Client: My target is a PAAR domain-containing protein from Enterobacteriaceae, possibly a single domain of it: MAKGHYLVMGDRTTCGGRIIEGAEDHQLLGMPVAREGDKVSCGLTPFIYVIQGGILNDTLHGRKLAGTLESFSTCPCKARFISSLPLDTYE

My starting design is an 86-residue minibinder: PVKIDLYGFDYFFKDYPKLKREFRRVVEKIVEKLEKKNGFKKAKVFLLKDEEENELWLVIFTDNGGYYPFRAKTIERLKEKIEEKI

In silico complex, binder last:
Amino acid sequence: MAKGHYLVMGDRTTCGGRIIEGAEDHQLLGMPVAREGDKVSCGLTPFIYVIQGGILNDTLHGRKLAGTLESFSTCPCKARFISSLPLDTYE
Amino acid sequence: PVKIDLYGFDYFFKDYPKLKREFRRVVEKIVEKLEKKNGFKKAKVFLLKDEEENELWLVIFTDNGGYYPFRAKTIERLKEKIEEKI
Repeated sequence: MAKGHYLVMGDRTTCGGRIIEGAEDHQLLGMPVAREGDKVSCGLTPFIYVIQGGILNDTLHGRKLAGTLESFSTCPCKARFISSLPLDTYE
Repeated sequence: PVKIDLYGFDYFFKDYPKLKREFRRVVEKIVEKLEKKNGFKKAKVFLLKDEEENELWLVIFTDNGGYYPFRAKTIERLKEKIEEKI
């Protein structure tokens, strides 16, 4: 079984972007946790995109938490995310 | 000195090199102030358009985990908001 990692604001995309939003009331290692629909930058274009795809049974305030297995950016790169959280894993 | 990587500036300042230099200088000043206060070696700065909300973002990420967003409707107003924090 592959392990996924949760994501937080500031985590990088594979295209050189960053997650620029997170949940204000929930933090992992001091950073707001990222959810489906949170805003993300792109390393190749100057526009704001969103996180698409979230962990099926893991929600906060009605939105799925973002994870390395399911989540991608809606940018043209369809970039994946690189987690900064070594211990916050899911299956 | 702090290493600053800028993203998006060429898109927004195409054909406006004087405005690009002025805006870049303002960004460099706020980054230098933040470094003096919080101590970091690198910053990545994104200038972005949110087309859905018709809004600009300037977001500074530092290599020690700092996050400093600025939002405004125009480049001029964005520059003013950054200057207010210097």

What is the site like?

Consultant: It is a patch of strands and loops. The binder's second strand forms backbone hydrogen bonds with target Pro46 and Ile48. The target also offers hydrophobic surface at Ile20, Phe47 and Ile48, and positive charges at Arg12, Arg18 and Lys39. Every structure and binding effect I describe is a computational prediction, not a measurement.

Client: Call the best design so far the template, and take each round against it. What does Trp57→Gln do in the binder's third strand?

Consultant: Predicted binding is much weaker. Tryptophan spans target Ile20, Lys39 and Ile48, whereas glutamine reaches only Ile48. A smaller, polar side chain probably leaves this largely nonpolar surface poorly covered.

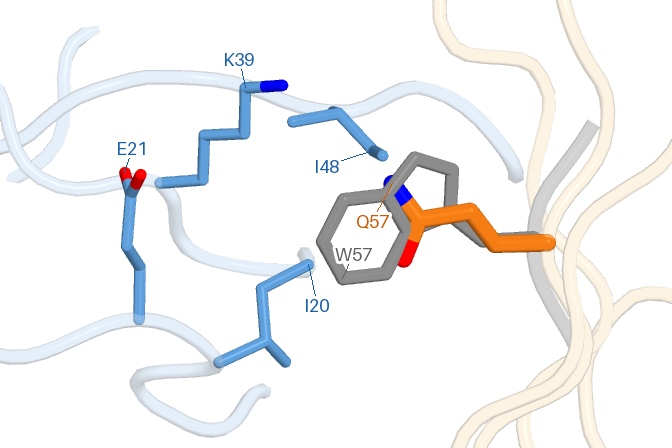
Trp57→Gln is shown with the old side chain gray, the new one orange, and target Ile20, Glu21, Lys39 and Ile48 blue. These views use one predicted model apiece and draw its polar contacts as dashes; the discussion ignores those that don't recur across predictions.

Client: And Tyr11→Asp, in the first helix?

Consultant: That is predicted to be deleterious. Tyrosine rests against target Pro46 and Phe47; aspartate keeps only Pro46. The loss of packing between aromatic rings is a likely cost.

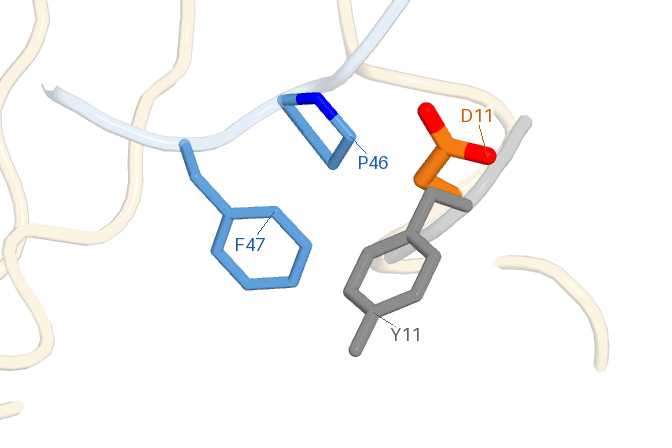
Tyr11→Asp is shown beside target Pro46 and Phe47.

Client: What about the uncharged version, Tyr11→Asn?

Consultant: It too is expected to be a weaker binder. Target Phe47 again loses this contact, which suggests that the missing ring, rather than charge alone, explains both results.

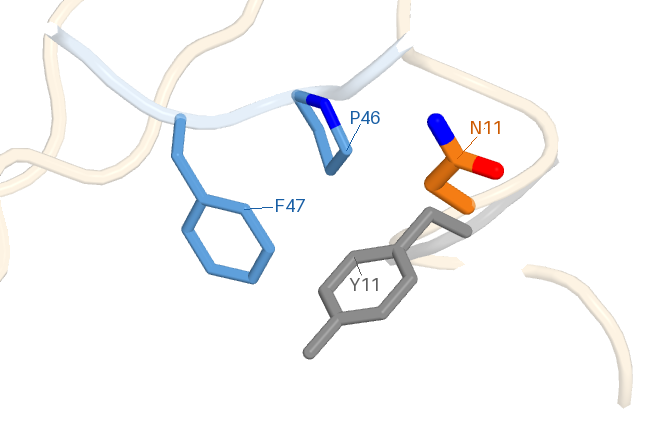
Tyr11→Asn appears with target Pro46 and Phe47.

Client: Suppose Phe12→Val in that helix comes with Glu51→Asn in a loop.

Consultant: The pair is predicted to be neutral, so the template stays. Valine gives up phenylalanine's contact with target Pro46, while asparagine, like glutamate, lies against target Phe47. Binder Tyr7 gains hydrogen bonds to the target backbone at Cys42 and Gly43, perhaps offsetting the loss.

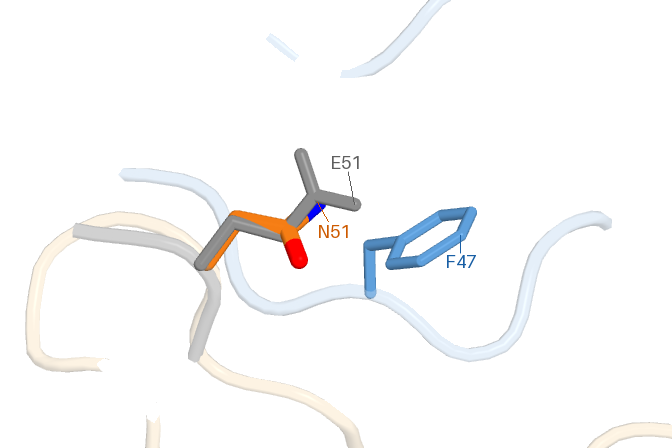
Glu51→Asn is drawn next to target Phe47.

Client: How about Tyr7→Lys in the first strand with Phe46→Trp in the second?

Consultant: This design is predicted to bind more tightly and becomes the template. Position 7 only grazes target Gly43 either way. Tryptophan meets target Gly17, Arg18 and Ser41 as phenylalanine does, possibly covering them more fully. Binder Lys44 also no longer sits near the similarly charged target Arg18. Neither substitution can take the credit alone.

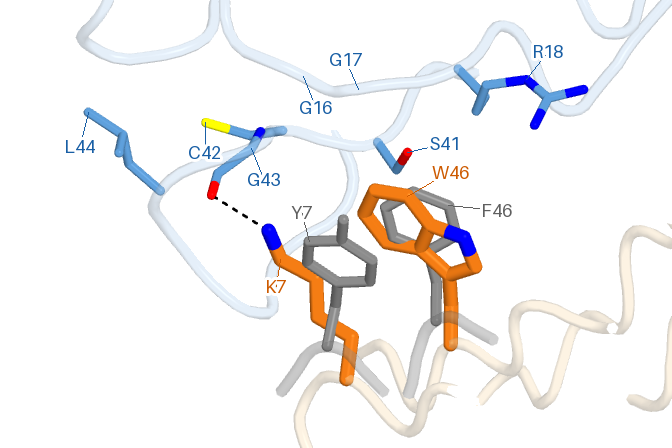
Phe46→Trp and Tyr7→Lys are shown with target residues including Gly17, Arg18, Ser41 and Gly43.

Client: What happens with Leu48→Pro, in the second strand?

Consultant: It is predicted to bind much more weakly. Leucine nestles against target Ser41, Pro46 and Ile48; proline retains only Ile48, and binder Tyr67 loses its packing with target Ile20. Proline also lacks a backbone NH and may distort the strand.

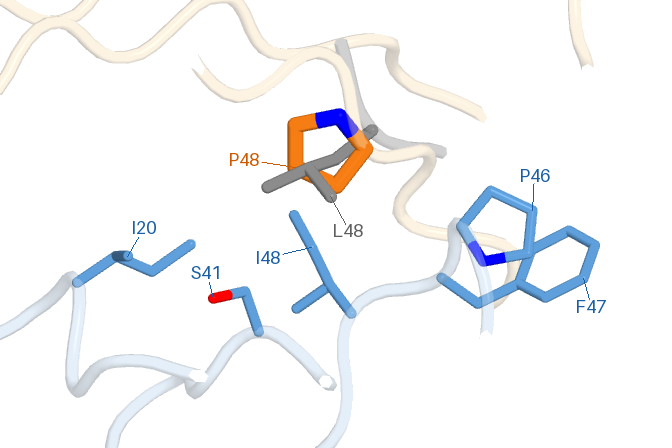
Leu48→Pro appears among target Ile20, Ser41, Pro46, Phe47 and Ile48.

Client: And Lys49→Ala in that strand, together with Trp57→Met?

Consultant: Together they are predicted to be strongly deleterious. Alanine preserves the backbone hydrogen bonds and the contact with target Phe47, although binder Tyr11 loses touch with that ring. Methionine keeps target Ile48 but loses Ile20 and Lys39. That echoes Trp57→Gln, making position 57 a plausible cause, though both substitutions may contribute.

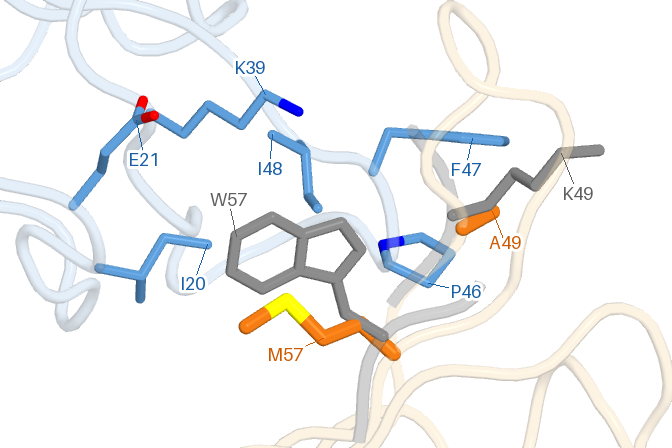
Lys49→Ala and Trp57→Met are drawn with target Ile20, Glu21, Lys39, Pro46, Phe47 and Ile48.

Client: How does Leu48→Met fare?

Consultant: Predicted binding is weaker. Methionine touches the same target residues as leucine, while binder Phe61 loses target Gly10. The local contacts don't explain the result; leucine's branched shape may simply fit better.

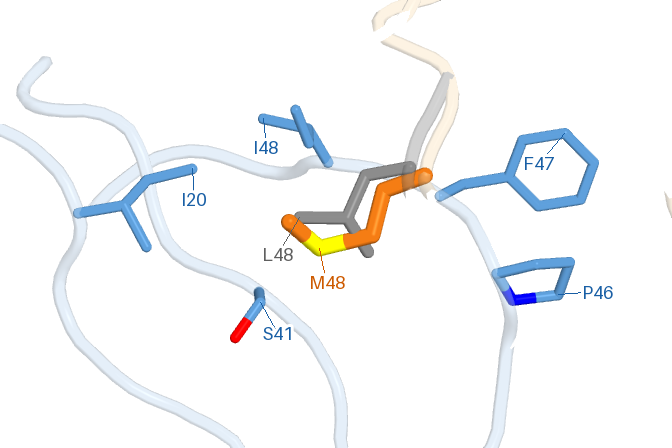
Leu48→Met is shown with target Ile20, Ser41, Pro46, Phe47 and Ile48.

Client: What of Asp50→Ile, at the end of the second strand?

Consultant: That is expected to be a much weaker binder. Aspartate forms a salt bridge with target Lys39 and touches Ile48. Isoleucine contacts both but cannot pair with the charge, which is probably the main cost. Elsewhere, binder Lys7 gains a hydrogen bond to the backbone of target Cys42, and binder Phe61 loses target Gly10.

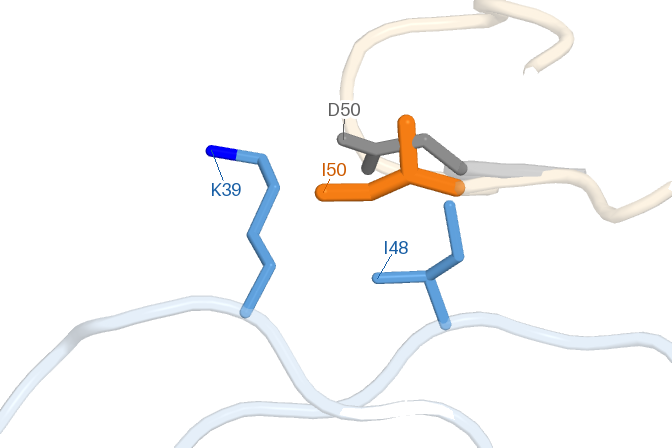
Asp50→Ile appears beside target Lys39 and Ile48.

Client: And Lys49→Asn alone?

Consultant: It is predicted to bind more weakly. The backbone hydrogen bonds and the contact with target Phe47 persist. Binder Phe12 loses target Pro46, while binder Trp46 gains target Gly16 and Cys42, so the contacts give no clear reason.

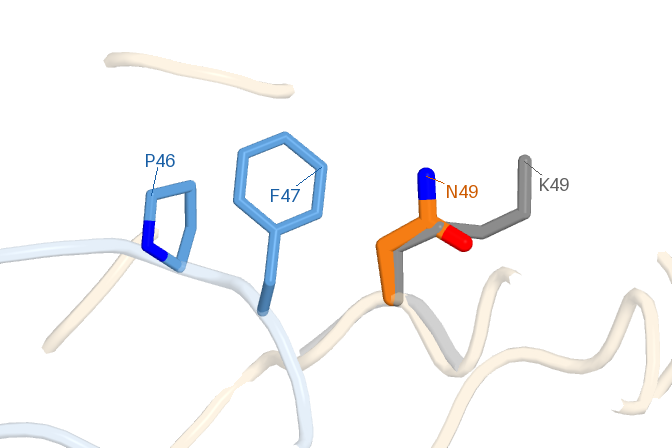
Lys49→Asn is drawn with target Pro46 and Phe47.

Client: What does Asp50→Thr do?

Consultant: Predicted binding is far weaker. Threonine still touches target Ile48, but the salt bridge to Lys39 is gone. A polar hydroxyl apparently cannot replace the negative charge.

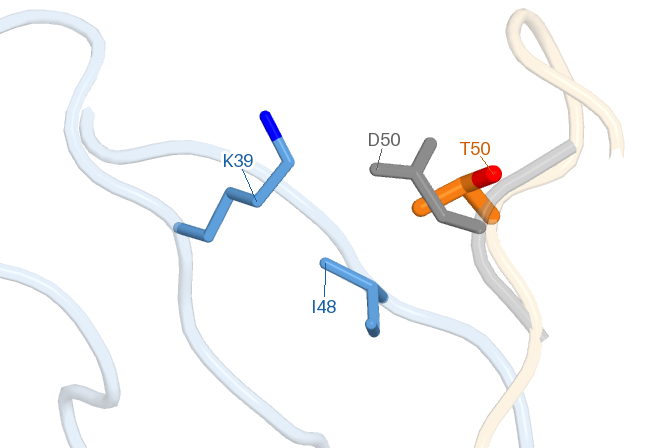
Asp50→Thr is shown near target Lys39 and Ile48.

Client: How about Lys44→Glu, earlier in the second strand?

Consultant: This substitution is predicted to be beneficial and joins the template. Lysine places a positive charge near target Arg12, whereas glutamate forms salt bridges with both Arg12 and Arg18. The reversal likely turns repulsion into attraction.

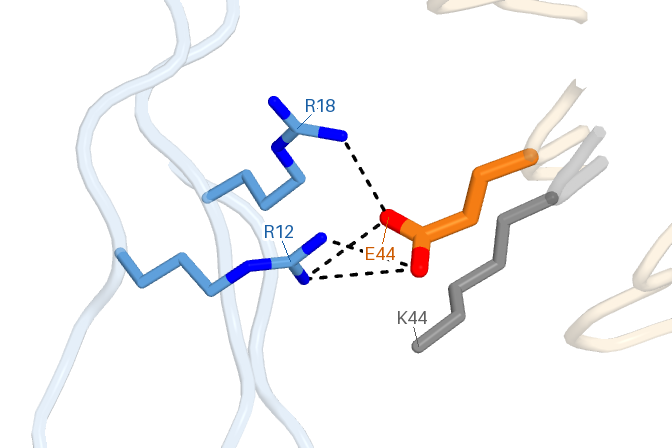
Lys44→Glu appears with target Arg12 and Arg18.

Client: And Leu48→Phe?

Consultant: It is expected to be a far weaker binder. The variant cannot be placed reliably on the target, so its contacts are unknown. The ring may be too bulky for leucine's space beside target Ser41, Pro46 and Ile48.

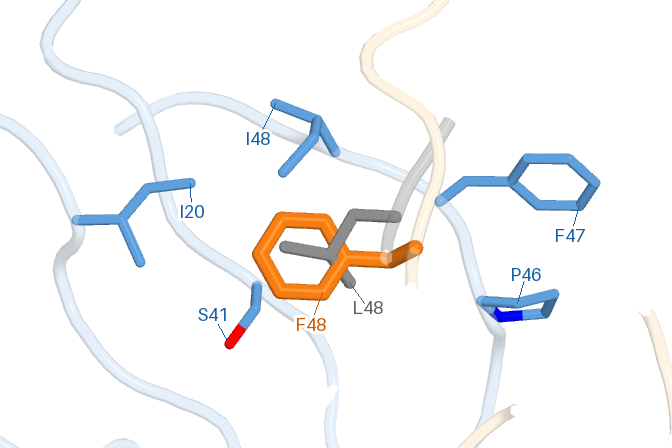
Leu48→Phe is drawn among target Ile20, Ser41, Pro46, Phe47 and Ile48.

Client: What about Gly65→Phe, in the fourth strand?

Consultant: Predicted binding is essentially unchanged, and the template keeps glycine. Either residue only brushes target Met31, so the added ring seems to find little to hold.

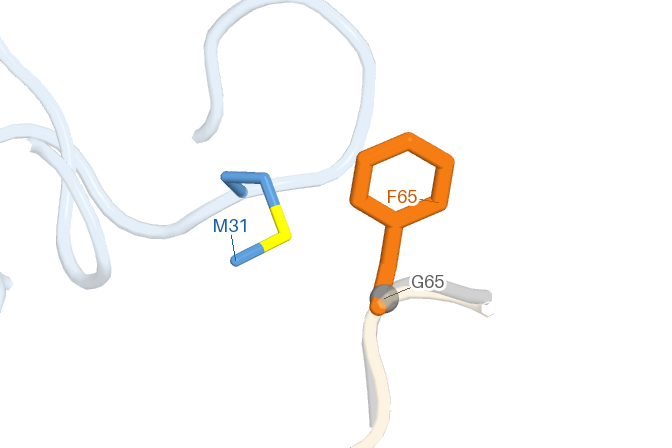
Gly65→Phe is shown beside target Met31.

Client: Suppose a round combines Glu44→Met and Asp50→Glu.

Consultant: The combination is predicted to bind much more weakly. Methionine loses the salt bridges to target Arg12 and Arg18 and scarcely reaches either. Binder Glu50 keeps the bridge to target Lys39 and the contact with Ile48. That points toward position 44, but the longer side chain at 50 could also carry a cost.

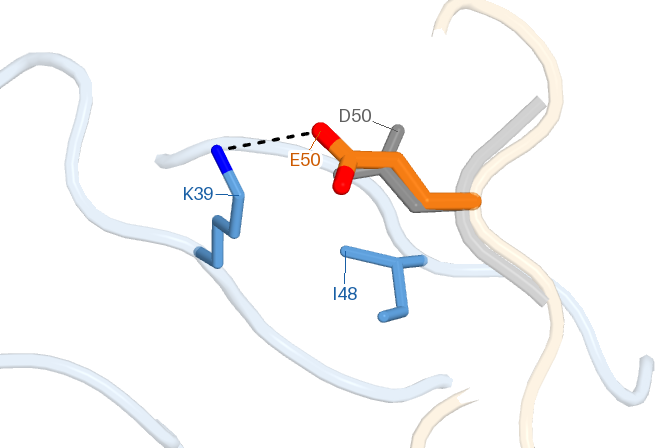
Asp50→Glu appears next to target Lys39 and Ile48.

Client: And Trp46→Phe with Lys49→Phe?

Consultant: They are predicted to be deleterious. Both positions keep their target partners. Binder Lys7 gains a hydrogen bond to the backbone of target Gly16, while binder Trp57 loses target Glu21. The smaller ring at 46 or the loss of lysine at 49 could be responsible; the contacts don't settle it.

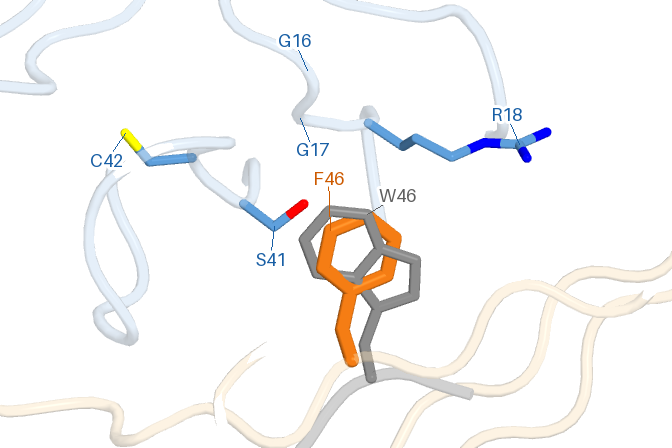
Trp46→Phe is drawn with target Gly16, Gly17, Arg18, Ser41 and Cys42.

Client: Which design comes out best overall?

Consultant: The template carrying Tyr7→Lys, Lys44→Glu and Phe46→Trp. It is predicted to bind much more tightly than the starting design, and its interface is modelled with confidence. Its sequence is: PVKIDLKGFDYFFKDYPKLKREFRRVVEKIVEKLEKKNGFKKAEVWLLKDEEENELWLVIFTDNGGYYPFRAKTIERLKEKIEEKI

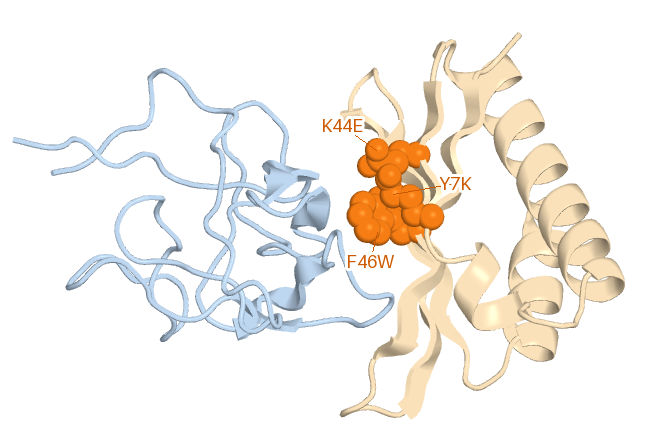
The whole final complex is shown with the target pale blue, the binder pale orange, and the side chains that differ from the start as orange spheres.

Client: So what does this target want from a binder?

Consultant: The predictions favor a strand that hydrogen-bonds to the backbone of target Pro46 and Ile48, with an acidic side chain toward each end: binder Glu44 facing target Arg12 and Arg18, and binder Asp50 facing target Lys39. Between them, they favor leucine at 48, lysine at 49 and possibly tryptophan at 46, whose effect is never isolated.

Around that strand, they favor aromatic cover: binder Trp57 across target Ile20, Lys39 and Ile48, and binder Tyr11 against target Pro46 and Phe47. Binder Phe61 and Tyr67 also cover target Ile20 in the model, though no round probes them.

For predicted binding, avoid a positive charge at binder position 44, an uncharged residue at 50, smaller nonaromatic side chains at 11 or 57, and proline, phenylalanine or even methionine at 48.